Tuning a minibinder against a Hymenobacter immunity protein

The target is an Immunity protein 35 domain-containing protein from Hymenobacter, possibly just one domain of it: MPKLTEQQALTIAKEILQRHALAYNIREGLTAEFTDSPATSPSVPCWCISYVSQPGEFDQHDYFLFLADATGEMLHILGPHGKLRL

The starting binder has 92 residues: MKIITLKLLSGEKIEDIDANVIERKGRLIIFFEHNGDEFAIIIDPDGKISEIQSDNPEAIEEMKKAKIVGIKVEDPELRKLFEKHGPKNLLQ

Modelled complex:
Amino acid sequence: MPKLTEQQALTIAKEILQRHALAYNIREGLTAEFTDSPATSPSVPCWCISYVSQPGEFDQHDYFLFLADATGEMLHILGPHGKLRL
Amino acid sequence: MKIITLKLLSGEKIEDIDANVIERKGRLIIFFEHNGDEFAIIIDPDGKISEIQSDNPEAIEEMKKAKIVGIKVEDPELRKLFEKHGPKNLLQ
């Protein structure tokens, strides 16, 4: 059972994206899904926050922000060229 | 996590993959690890693989060249998700 609610995870993700000046498609929004046994590292319960880049960029790509459920801290963001360096 | 098998154009198979699958607005995203590389395969609602992401750029190109032509899904719930969201041409 997750410690964070879906809404808490979404709120944390929005703050992280704002802090790092990462724009996302507001109309598409963010979606969050919890997994207690993720297939990739680190293998800790986490929230996968999916978003699409802001309209007007060359390529609209999917990005996946992973939050550790226990702490609410960002683990990483996976994008089209690998994990983002923030 | 759900066990899947990927079938490649060559006839080779990547078997016993522990995958995490999510759905977002009709897209399926399959997360897994293979040979130490982390992957996300993104499948559009029309069933086409629209993107392959990985933490290793060389692995992206290798997976694209290998060409995934089939996905075997044994878990009934996951199979329903694949049937609902469009990769029927890949589903085995």

The site combines a strand surface, carrying the target's C48, F64 and F66, with several loops. Binder I29, F31 and I42 all rest against target F64, and F31 also reaches C48 and F66. Polar contacts surround this hydrophobic patch. Binder R24 forms a salt bridge with target E28 and hydrogen bonds with T31 and the backbones of G29 and S50. Binder R27 pairs with target D62, while binder Q53 hydrogen bonds to the D62 backbone and lies along the target's L78, G79 and P80. Toward the edge, binder M1, N20 and E38 meet the target's stretch from T35 to S41.

Each step mutates the current lead, meaning the best design so far, and is compared with it. All structures and binding effects here are computed, and it would take experiments to confirm them.

Step 1. V69T is predicted to be harmless, with no real gain either. Binder position 69 is in the sixth strand and makes no lasting contact with the target as valine or threonine. Both are beta-branched and of similar size, so the strand probably accepts either. Elsewhere, binder N20 stops resting on target T35, at no apparent cost. The starting design remains the current lead.

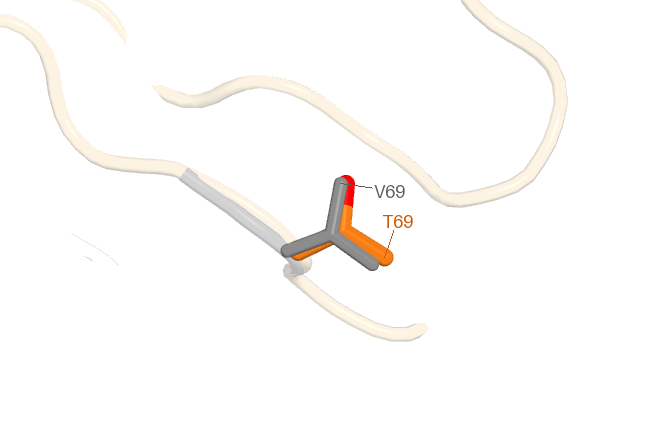
V69T in close-up, with the old side chain in gray and the new one in orange; target residues, otherwise shown in blue, are too distant to appear. Dashes in these pictures mark polar contacts in a single prediction; the text follows the consensus of the predictions, so the two can differ.

Step 2. I60P is expected to leave affinity about where it is. I60, in the binder's first helix, only grazes target P80, and the proline has no consistent contact at all. Proline often disrupts helices because it lacks a backbone NH, but this position seems to tolerate it, and the light touch on P80 appears dispensable. The mutation is not kept.

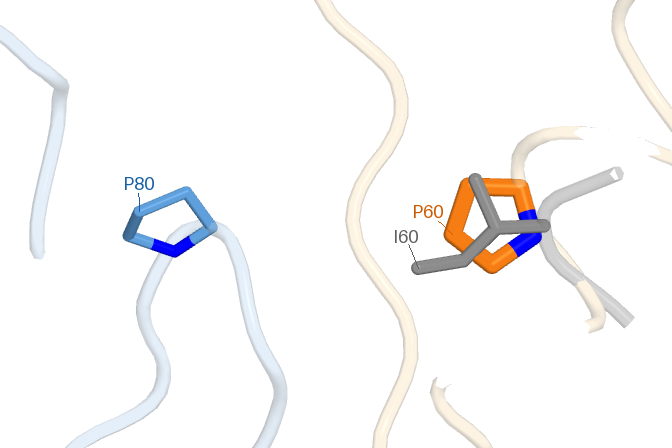
I60P on the binder, shown with target P80.

Step 3. R24E, I29A and Q53H together are expected to reduce affinity sharply. The binder can no longer be placed on the target with confidence, so only the old contacts can guide an explanation. R24E puts a negative charge where arginine paired with target E28, I29A trims a side chain that covered target F64, and Q53H replaces the glutamine bonded to the target's D62 backbone. Any of these could contribute, and this step cannot separate them.

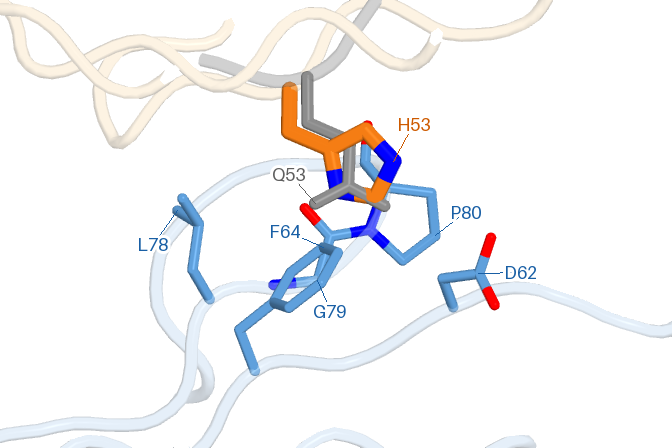
Binder mutation Q53H with target D62, F64, L78, G79 and P80.

Step 4. With I42Y alone, the design is far inferior by the score. I42 sits in the binder's fourth strand and presses against target F64, and the tyrosine variant yields no reliable model of the complex. A likely reason is fit. Tyrosine is longer than isoleucine, with a rigid ring and a polar hydroxyl, and there may be no room for it in a patch shared with binder I29 and F31. The current lead keeps I42.

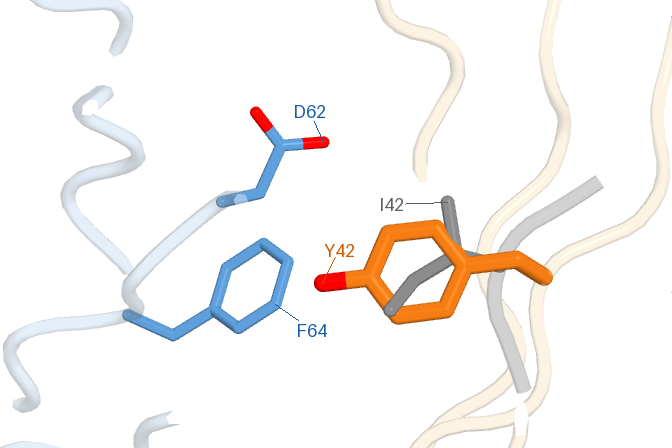
Binder mutation I42Y beside target D62 and F64.

Step 5. The combination I3E, D18K and D37N is predicted to be helpful. The contacts at these positions do not show why. Binder residues 3 and 37, in the first and fourth strands, have no persistent target contact before or after, and residue 18, in the second strand, merely brushes target A39 in both versions. The mutations remove two acidic side chains, add a basic one and replace a hydrophobic one with an acid, which might suit the binder's own fold or its overall charge. None can be credited individually. All three are carried forward in the new current lead.

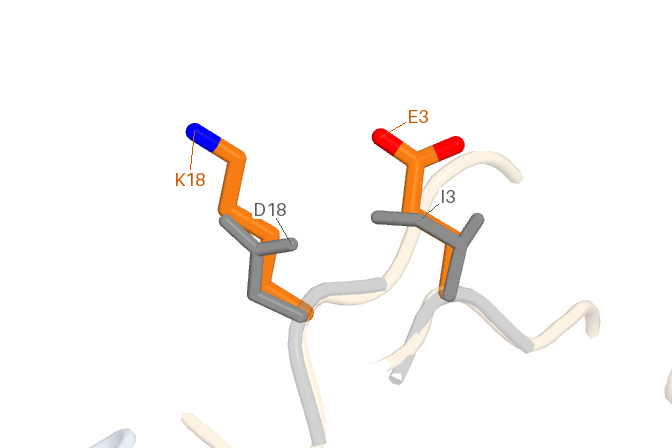
D18K and I3E on the binder, with no target residue near enough to be drawn.

Step 6. R24A, E51R and D55V are predicted to be very harmful as a set. No dependable bound arrangement emerges. In the current lead, binder R24 hydrogen bonds to target T31 and the G29 and S50 backbones, which alanine's methyl group cannot do. Binder E51 lies near target D62, a like charge, so arginine might seem attractive there, but any benefit fails to rescue this combination. D55V also changes a binder loop residue that leans on target K83. The set is discarded, with the blame unassigned.

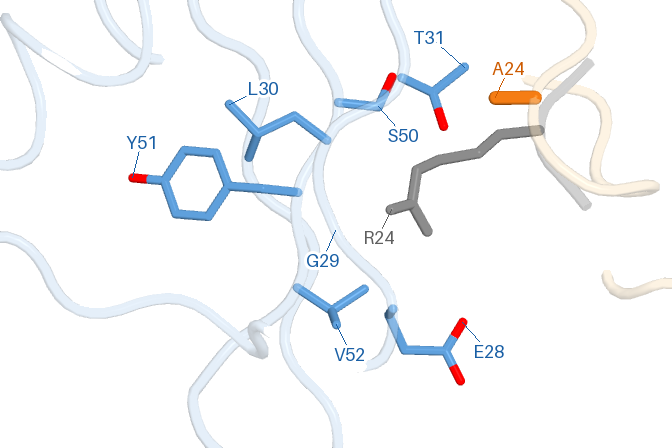
Binder mutation R24A with the target's E28 to T31 and S50 to V52.

Step 7. E23A, F32L and E51I give a design that is inferior by the score. Binder positions 23 and 32 have only glancing contacts with the target, before and after. Isoleucine at 51 removes the like charge near target D62 but gains no contact in return. The edge of the interface also shifts: binder M1 leaves target A39 for T35, C48 and a backbone hydrogen bond with F34, while binder N20 lets go of T35. These changes do not identify a cause, and an effect on the binder's own packing is possible. The current lead stands.

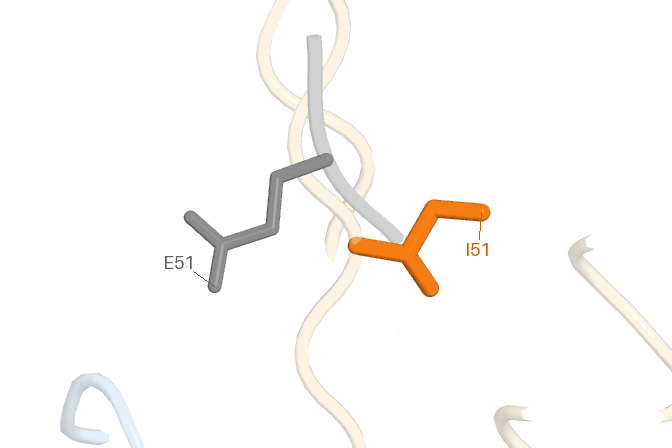
E51I, with the old binder overlaid on the new pose and no target residue within drawing range.

Step 8. A large drop in affinity is expected from I29K, E33R and Q53N. Binder K29 still lies against target F64, but it brings a charged group to a hydrophobic patch. Binder N53, one methylene shorter than glutamine, keeps only target P80, losing the hydrogen bond to the D62 backbone and the contacts with F64, L78 and G79. Binder residue 33 just skims the target loop around T40 either way, and M1 and N20 shift as in step 7. Positions 29 and 53 are plausible culprits, though neither is isolated. Nothing is kept.

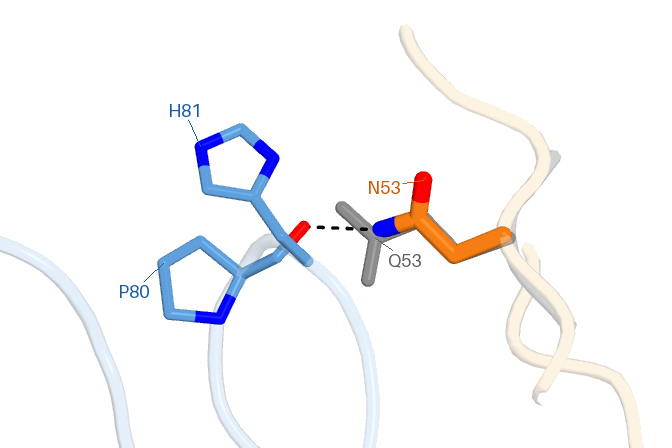
Q53N near target P80 and H81, with the old binder overlaid on the new pose.

Step 9. E51Y on its own is predicted to be strongly harmful. It removes the like charge near target D62, yet the tyrosine finds no stable partner on the target. Binder Q53, nearby in the fifth strand, loses its contacts with target F64 and L78, and binder N20 trades its hydrogen bond to target T35 for contacts along S37 to A39. Perhaps changing residue 51 alters how this strand sits against the target. Relieving an apparent repulsion is evidently not enough, and E51 stays.

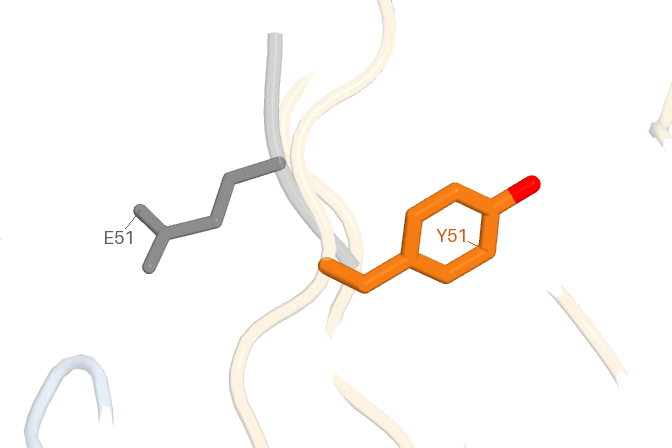
E51Y, with the old binder overlaid on the new pose and no target residue close enough to show.

Step 10. R24E, now tested alone, is expected to reduce affinity greatly. As in step 3, the complex cannot be modelled with confidence, so this mutation could account for that earlier result by itself. Arginine reaches from the binder's second strand to bond with target T31 and the G29 and S50 backbones. Glutamate is shorter, cannot donate hydrogen bonds in its charged form, and may be repelled by target E28. Losing arginine's reach and donor groups would also fit the R24A result in step 6. R24 is retained.

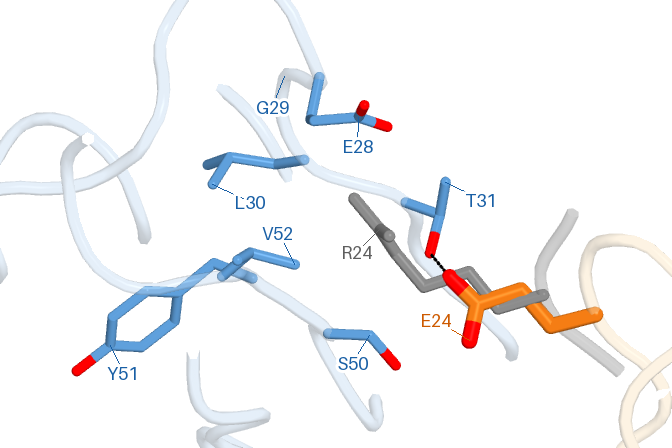
Binder mutation R24E among target E28, G29, L30, T31, S50, Y51 and V52.

Step 11. V69T, tried this time on the lead from step 5, is about level by the score. Binder residue 69 again stays clear of the target. Binder Q53 loses its contact with target F64 without an evident penalty, which suggests that the loss of this particular contact does not explain steps 8 and 9. The current lead keeps its valine.

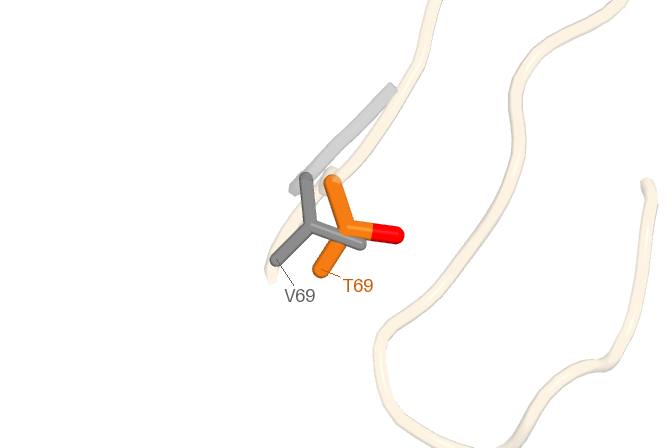
V69T on the binder, with no target residue near enough to appear.

Step 12. R24S, R27Y and Q53R leave the design far inferior by the score. Once more there is no trustworthy model of the bound state. Serine is probably too short to reproduce the hydrogen bonds of binder R24. Tyrosine cannot replace the salt bridge between binder R27 and target D62, and arginine at 53 puts a long, charged side chain beside target F64 and L78. Since every variant lacking R24 fares badly, this step says little about the other two mutations. All three are dropped.

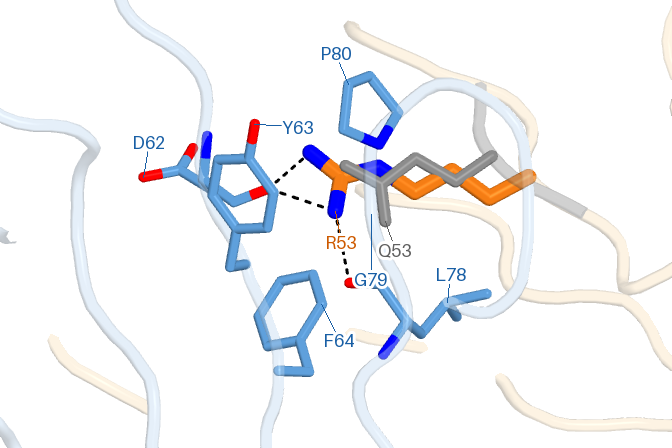
Binder mutation Q53R with target D62, Y63, F64, L78, G79 and P80.

Step 13. For I29V, the predicted effect on affinity is negligible. Valine, in the binder's third strand, still contacts target F64, and it keeps the branched, hydrophobic character of isoleucine with one carbon fewer. Binder N20 moves from target T35 to the S37 to A39 loop, much as in step 9, so that move is unlikely to be what hurt there. With no clear gain, I29 stays.

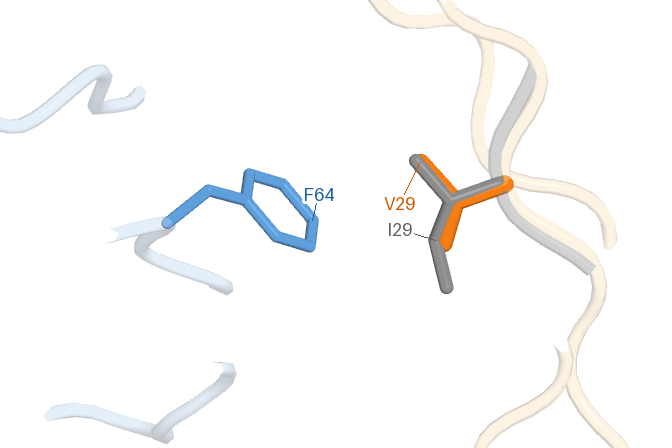
Binder mutation I29V against target F64.

Step 14. Q53Y is predicted to be harmless, but no better than the current lead. The tyrosine preserves the hydrogen bond to the target's D62 backbone and the contacts with F64, L78, G79 and P80, and it also rests against D62. Binder E51 is no longer close to that aspartate, again without a benefit. Position 53 appears to have room for an aromatic ring, in contrast to position 42. The lead keeps Q53.

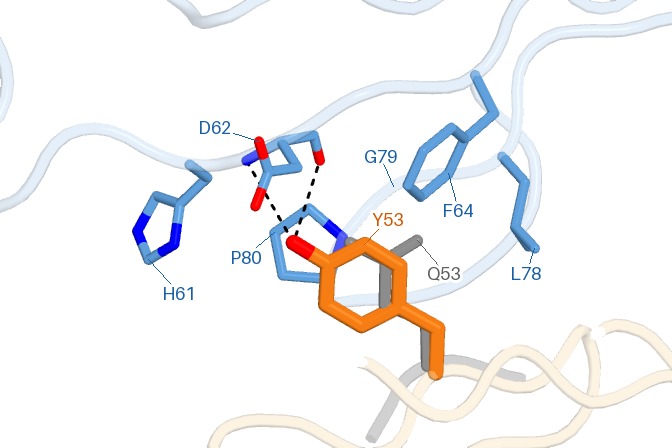
Binder mutation Q53Y with target H61, D62, F64, L78, G79 and P80.

Step 15. Together, K18P, F32H and I60H are expected to reduce affinity. Little changes directly: binder residue 18 still grazes target A39, residue 32 keeps a faint touch on T40 but not A39, and residue 60 loses its marginal contact with P80. Binder M1 and N20 rearrange as in step 7. The cost may lie within the binder, since proline can interrupt strand pairing and histidine is more polar than the phenylalanine or isoleucine it replaces. The set is not adopted.

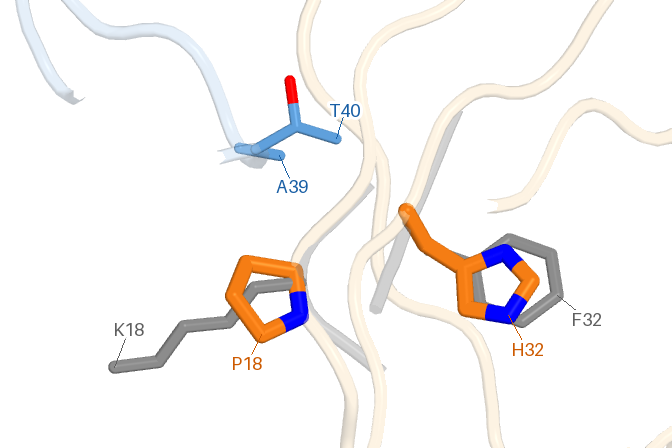
Binder mutations F32H and K18P, shown with target A39 and T40.

Step 16. D16P is expected to enhance affinity. Binder residue 16, in the second strand, has no sustained target contact in either form. Binder M1 moves from target A39 to T35 and C48 and gains the backbone hydrogen bond with F34, while binder N20 releases T35. The same shift occurs in steps 7, 8 and 15, which all fare worse, so it is not a sufficient explanation. Proline may instead hold the local backbone in a useful shape, though the contacts cannot establish that. D16P joins the lead.

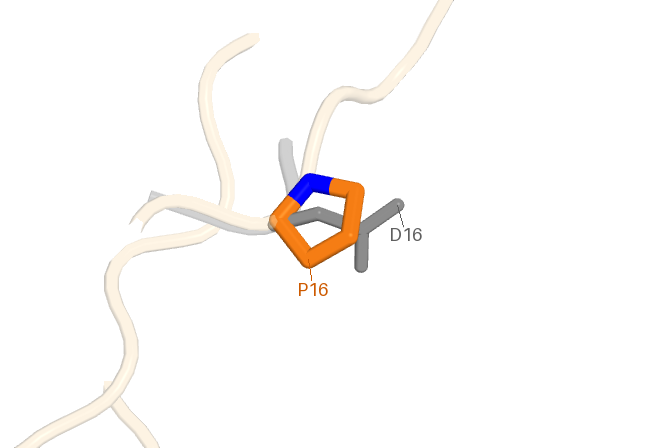
D16P on the binder, with no target residue close enough to be drawn.

The best design overall carries I3E, D16P, D18K and D37N: MKEITLKLLSGEKIEPIKANVIERKGRLIIFFEHNGNEFAIIIDPDGKISEIQSDNPEAIEEMKKAKIVGIKVEDPELRKLFEKHGPKNLLQ

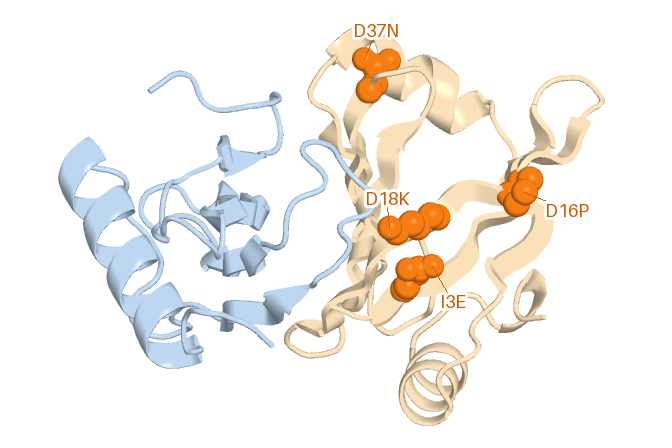
The whole final complex, with the target in pale blue, the binder in pale orange and the side chains that differ from the start as orange spheres.

This design is far superior to the start by the score, and its interface is predicted with confidence. The central residues are unchanged, and the gains come from mutations at or beyond the rim. In the final model, binder K18 hydrogen bonds to the target's S37 backbone, binder E33 to target S41, and binder E38 to target H76.

For this target, the predictions favor hydrophobic cover over F64, C48 and F66. That means isoleucine or valine at binder position 29, isoleucine rather than bulky tyrosine at 42, and the phenylalanine at 31, which is never varied here. They favor arginine at 24, to hydrogen bond with target T31 and the G29 backbone, and glutamine or tyrosine at 53, long enough to reach the target's D62 backbone while lying along L78 to P80. Binder R27 keeps its salt bridge with target D62, although its value is not tested alone.

The predictions argue against shortening R24 or reversing its charge, and against replacing E51 merely because it sits near another acid. Lysine at 29, asparagine at 53 and replacements of binder F32 deserve caution, though they appear only in combinations. The favored route is to preserve the central contacts and adjust the binder's periphery, keeping P16 and the group of E3, K18 and N37.